Client: An arginine juts from a helix beside the strands of my target, the ribosome-associated translation inhibitor RaiA from Actinomycetota. How does my nanobody meet that site?

Target: MDLVMKSRGTRITDHMRTTAARKLSRLERMEPRVLRLEVEILTERNPRLGGIKRVEGALETPRRTFRAKAQGDDVDSALDQLVEKLERQVRDHNTKRRTQLISGGGRLKSSKGGQEPAGSP

Starting nanobody: DVQLVESGGGLVQPGGSLRLSCAASGRTFSRYAMGWFRQAPGKEREFVVAISSKGDMYDAVSLEGRFTISRDNAKNTVYLQINSLRPEDTAVYYCASLRPPKEFGMSRAALYDYWGQGTLVTVSS

This is the structural model for those sequences.
């Protein structure tokens, strides 16, 4: 899995890199097919919220890309929340997919295939 | 079309530093995101760093912040500063350009439209 960090005007520290790499091991253990995670650290522009750190992430897998936004009192806690949100989305997706495969095999594909006969015109 | 020409590669000692340059031809340089990739013998091409047209920087965490990108729009040039060189940094380094609407996937080589021929960096062991 590739980890990429995005920044503008904010230096990415060694602590931020180490913390992010460590938290990714949780995601990779849960979903071994993760290809990459791109994480953005956002600068807060509202002075009243200057203590809040915001992060955004996109987790790419062969089947889909999961996206989440998070915030915290510092970058470490914002990254924790981001990873937790992404873990939840992956877990929910895997559970839903597993349930649909067990109960309805082909129907899942038909629903997603969305047919052009929706000939709405 | 954009043509990209890398320069500055060579033989360097471990722990040393090296600065690569990528000269771009074409009038739209300032609208492109620029990236550096590398390919060691027998390995797949690997993302190193990128910079968007707005100045957002992207770096591969596994490279531990040793690689810094910068751009000079007046000179149509992008630079790669490599510090604390290690033998595993030995590779051909490629400059590439990507049209700006992509917000994610800056590390995906397949999204880059134009590529240079590469410049070889060899770090002695």

Consultant: The structures and binding outcomes here come from a structure prediction model, not from measurement. Numbering runs sequentially along each chain, without an antibody scheme. That arginine is the target's Arg17, which pairs with the nanobody's Asp59. Nanobody Met57, Asp59 and Val61 make backbone hydrogen bonds along the target's first strand, while CDR3 lies around target Glu38.

Client: Taking the start as the parent sequence, what about F104R in CDR3?

Consultant: It is disfavored by the calculation. Phe104 rests against the target's Glu38, Ala58 and Arg67. Arginine gives up that packing and brings a positive charge near Arg67, which probably repels it. Nanobody Gly105 and Met106 also lose their backbone hydrogen bonds to Glu38.

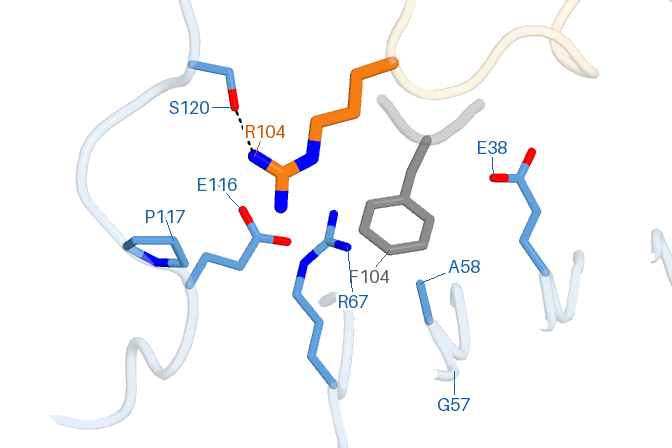
F104R near target Glu38, Ala58 and Arg67, with the old side chain gray, the new one orange and target residues blue. These views use one predicted model apiece and draw its polar contacts as dashes; the text follows the consensus of the predictions, so the two can differ.

Client: And G55L, in CDR2?

Consultant: That swap is expected to hurt. Glycine and leucine both only graze the target's Ser7 and Arg8, so the contacts don't explain it. The loop may need glycine's backbone freedom.

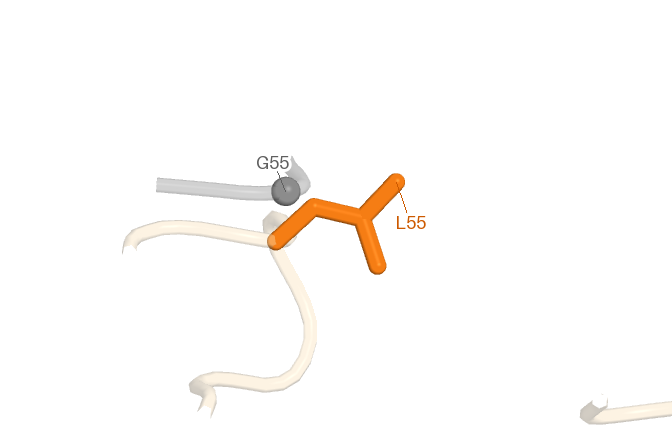
G55L, with no target residue close enough to draw.

Client: What does D59N do in the same loop?

Consultant: It comes out behind in the prediction. Asparagine keeps the backbone hydrogen bond to target Met5, but being neutral, it forfeits the salt bridge to Arg17, the likely cause. Nanobody Tyr58 also slips off target Val4, and Met106 loses its bond to Glu38.

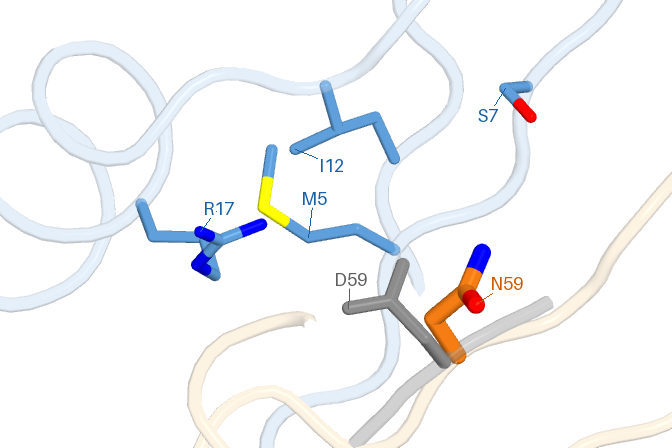
D59N beside target Met5, Ser7, Ile12 and Arg17.

Client: And D59E?

Consultant: A predicted gain. Glutamate retains the bond to target Met5 and the salt bridge to Arg17, and adds packing against Ile12. Its extra methylene seems to supply reach without sacrificing charge. This design becomes the parent sequence.

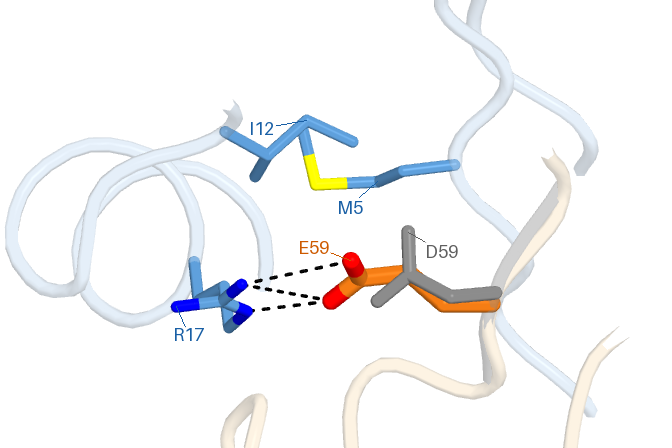
D59E beside target Met5, Ile12 and Arg17.

Client: How does Y58Q, next door, fare?

Consultant: It is strongly disfavored by the calculation. Tyr58 lies against the target's Val4 and Lys6; glutamine holds only Lys6. Nanobody Ser107 settles against Val4, but Asp56 lets go of Lys6 and Gly105 loses its bond to Glu38. The ring may help seat both loops.

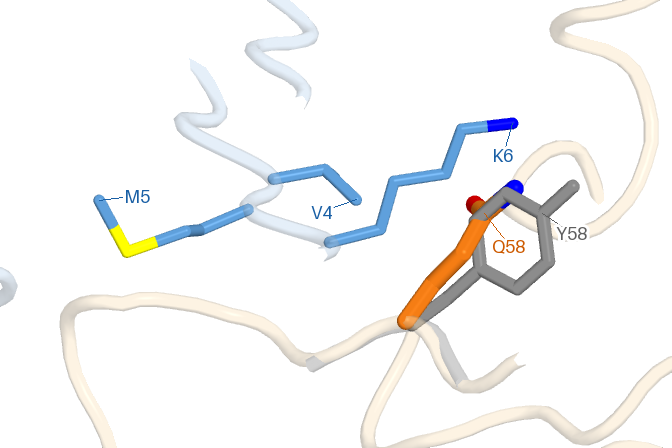
Y58Q with target Val4, Met5 and Lys6.

Client: What about D56G, also in CDR2?

Consultant: It is predicted to be harmless. Asp56 packs against and forms salt bridges with target Lys6 and Arg8, whereas glycine merely brushes Ser7 and Arg8. Perhaps water competes for those charge pairs, leaving them worth little. With no gain, the parent sequence keeps Asp56.

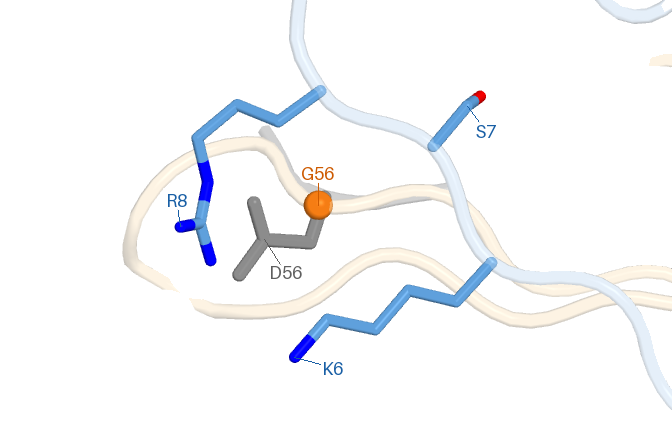
D56G near target Lys6, Ser7 and Arg8.

Client: How about E59H?

Consultant: A large predicted loss. Histidine preserves the bond to target Met5 and the packing on Ile12, but not the salt bridge to Arg17. Packing apparently cannot replace the negative charge.

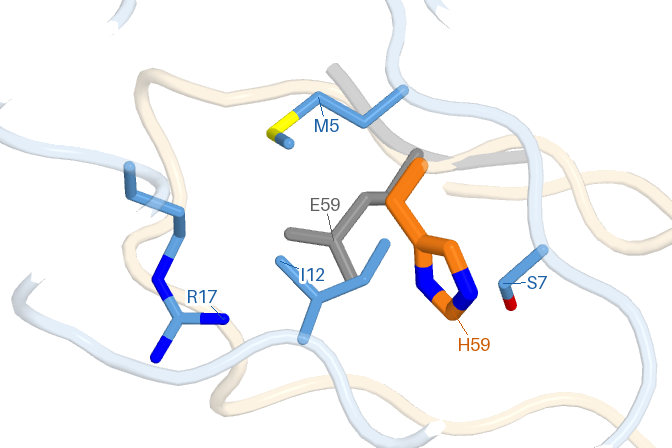
E59H beside target Met5, Ser7, Ile12 and Arg17.

Client: And G55P?

Consultant: It comes out far behind in the prediction. Glycine hardly meets the target, yet with proline no reliable binding arrangement emerges. Proline's ring restricts the backbone and may distort CDR2.

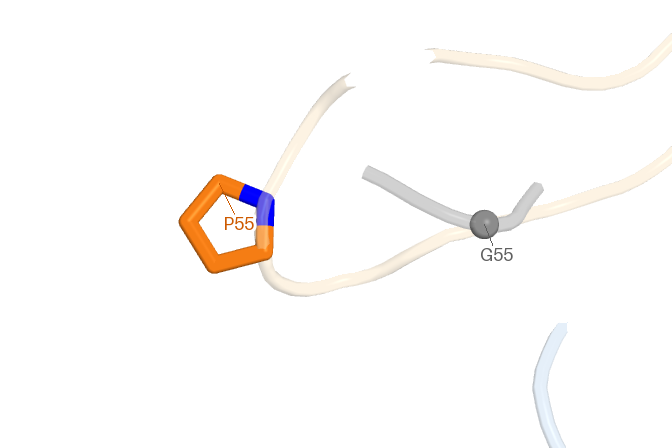
G55P laid onto the parent sequence's pose, with no target residue close enough to draw.

Client: What happens with F104Y?

Consultant: The prediction is essentially unchanged, so Phe104 stays. In the current parent sequence, it rests on target Glu38 and Thr65. Tyrosine finds no lasting contact, while nanobody Ser107 gains packing on Val4. The ring's particular contacts seem dispensable.

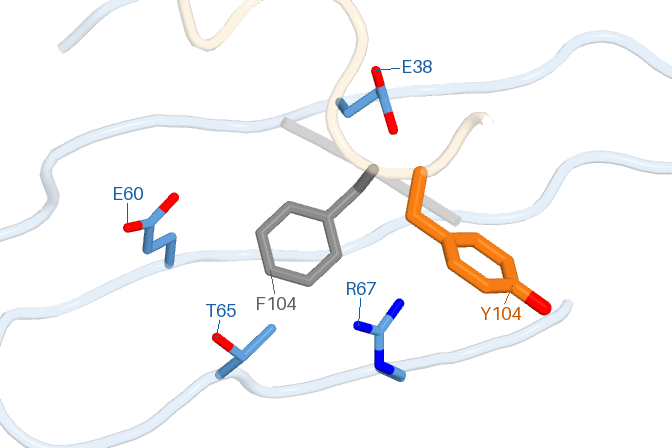
F104Y near target Glu38, Glu60, Thr65 and Arg67.

Client: Further along CDR3, what about S107D?

Consultant: It is predicted to be harmful. Serine only skims the target's Val4, Arg36 and Glu38. Aspartate packs on Val4 and pairs with Arg36, but sits near the like-charged Glu38, as nanobody Glu103 now does with target Glu40. Nanobody Tyr58, Val61 and Arg108 also lose some packing. Repulsion plausibly outweighs the new salt bridge.

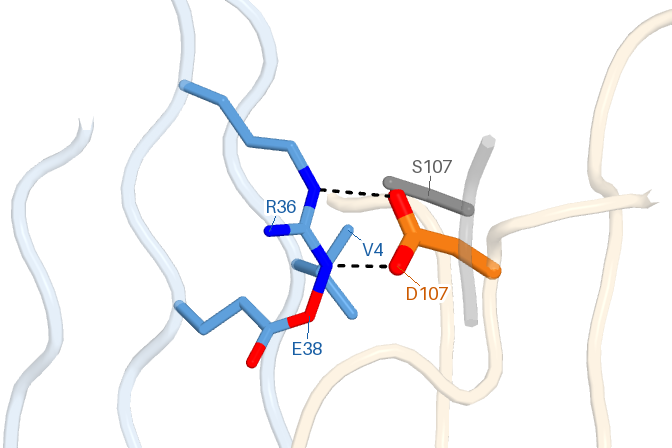
S107D among target Val4, Arg36 and Glu38.

Client: And E59V, in CDR2?

Consultant: It is expected to hurt badly. The model cannot place this design with confidence, so there are no new contacts to read. Valine is short and uncharged, and could not reproduce glutamate's pairing with target Arg17.

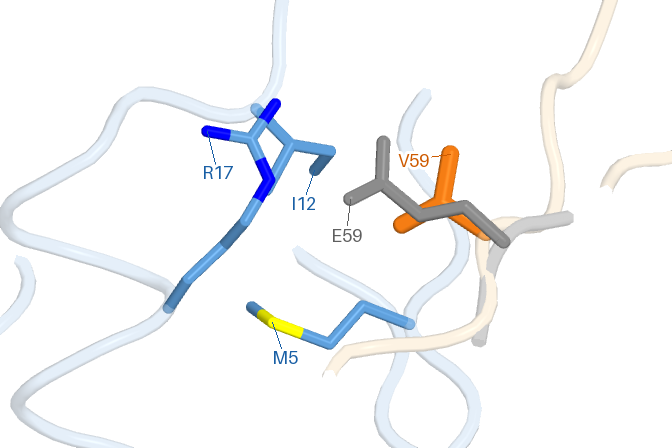
E59V with target Met5, Ile12 and Arg17.

Client: What about E59R?

Consultant: The calculation heavily disfavors it, and again the placement is uncertain. Where glutamate attracts the target's Arg17, arginine would presumably repel it.

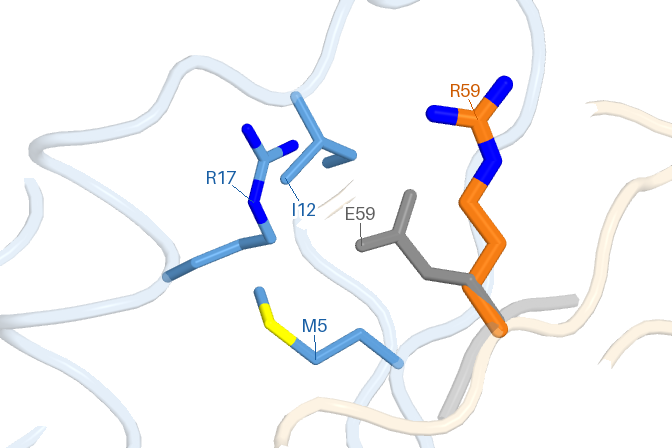
E59R with target Met5, Ile12 and Arg17.

Client: How does Y58I compare?

Consultant: A large predicted loss. Isoleucine still touches target Val4 and Lys6, as tyrosine does, but nanobody Asp56 loses its salt bridge to Arg8 and Gly105 its bond to Glu38. Hydrophobic contact alone appears insufficient; the ring's size and shape may matter.

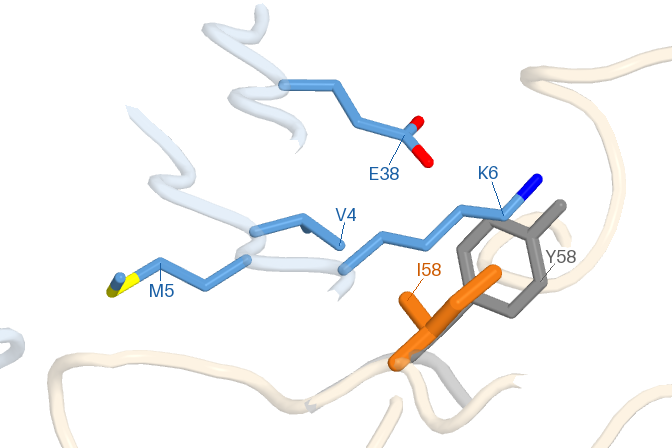
Y58I with target Val4, Met5, Lys6 and Glu38.

Client: And S107E, in CDR3?

Consultant: It comes out behind in the prediction. Unlike serine, glutamate packs on target Val4 and Arg36 and forms a salt bridge with the latter. However, it also approaches Glu38, from which nanobody Phe104 and Gly105 disengage. An acid of either length seems poorly suited beside Glu38.

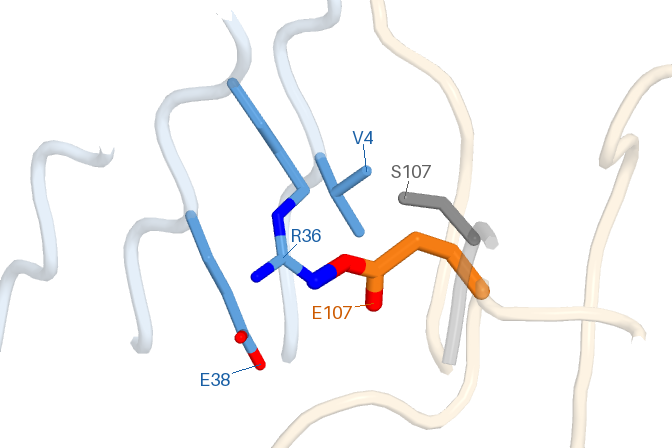
S107E among target Val4, Arg36 and Glu38.

Client: What about Y58V?

Consultant: It is predicted to be harmful. Valine keeps tyrosine's contact with target Lys6 but leaves Val4, which nanobody Ser107 picks up. The Asp56 salt bridge to target Lys6 disappears, along with Val61's packing on Arg17 and Gly105's bond to Glu38. The missing ring is again the suspect, though the contacts don't show why valine costs less than isoleucine.

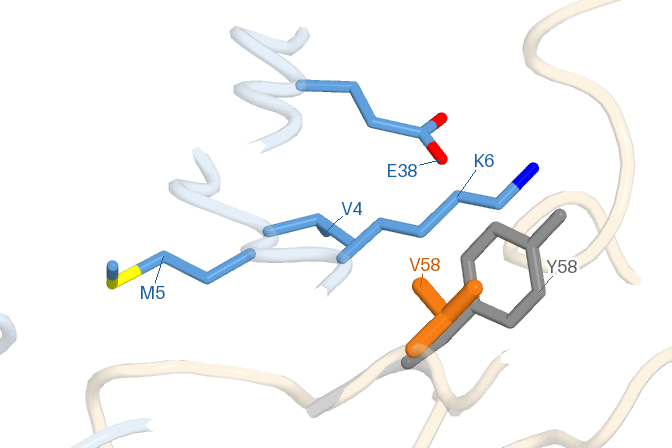
Y58V with target Val4, Met5, Lys6 and Glu38.

Client: And G105M, in CDR3?

Consultant: It is favored by the calculation and joins the parent sequence. Glycine offers just a backbone hydrogen bond to target Glu38. Methionine trades that for packing across the target's Arg36, Glu38, Ala58, Leu59 and Glu60. Nanobody Tyr58 gains contact with Glu38 as Phe104 loses it. The flexible, nonpolar side chain probably fills space over the strands, where even charged residues offer carbon stems to lie against.

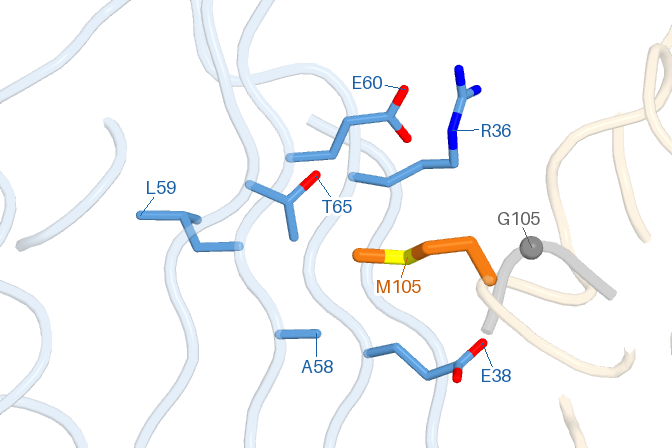
G105M against target Arg36, Glu38, Ala58, Leu59, Glu60 and Thr65.

Client: Which design is best overall?

Consultant: D59E/G105M, which comes out far ahead of the start in the prediction. Its modelled interface is moderately confident, and whether it really binds is unknown.

Final nanobody: DVQLVESGGGLVQPGGSLRLSCAASGRTFSRYAMGWFRQAPGKEREFVVAISSKGDMYEAVSLEGRFTISRDNAKNTVYLQINSLRPEDTAVYYCASLRPPKEFMMSRAALYDYWGQGTLVTVSS

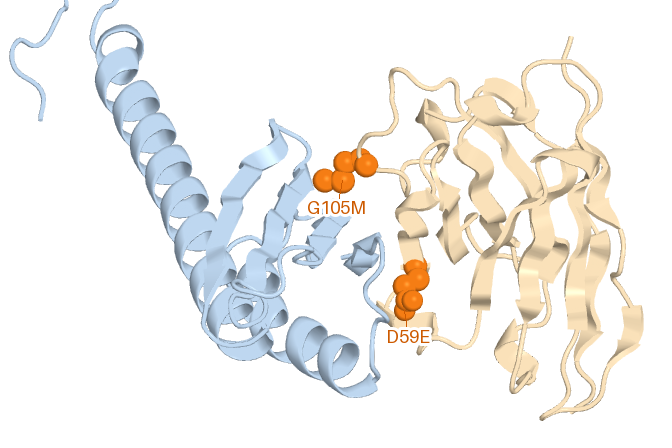
The final complex, with the target pale blue, the nanobody pale orange and the D59E/G105M side chains as orange spheres.

Client: So what does this target want from a binder?

Consultant: The predictions favor an acid at nanobody position 59 facing target Arg17, preferably glutamate, which also reaches Ile12. They favor tyrosine at 58, over target Val4 and Lys6, and methionine at 105, across the strands around Glu38. Backbone pairing with target Leu3, Met5 and Ser7 persists in the final design, as does nanobody Arg108's salt bridge to target Glu60, though no swap isolates their worth.

On the nanobody, position 56 tolerates glycine and 104 tolerates tyrosine. The predictions argue against neutral or positive residues at 59, smaller nonaromatic ones at 58, leucine or proline in place of Gly55, arginine at 104 near target Arg67, and acids at 107 beside target Glu38.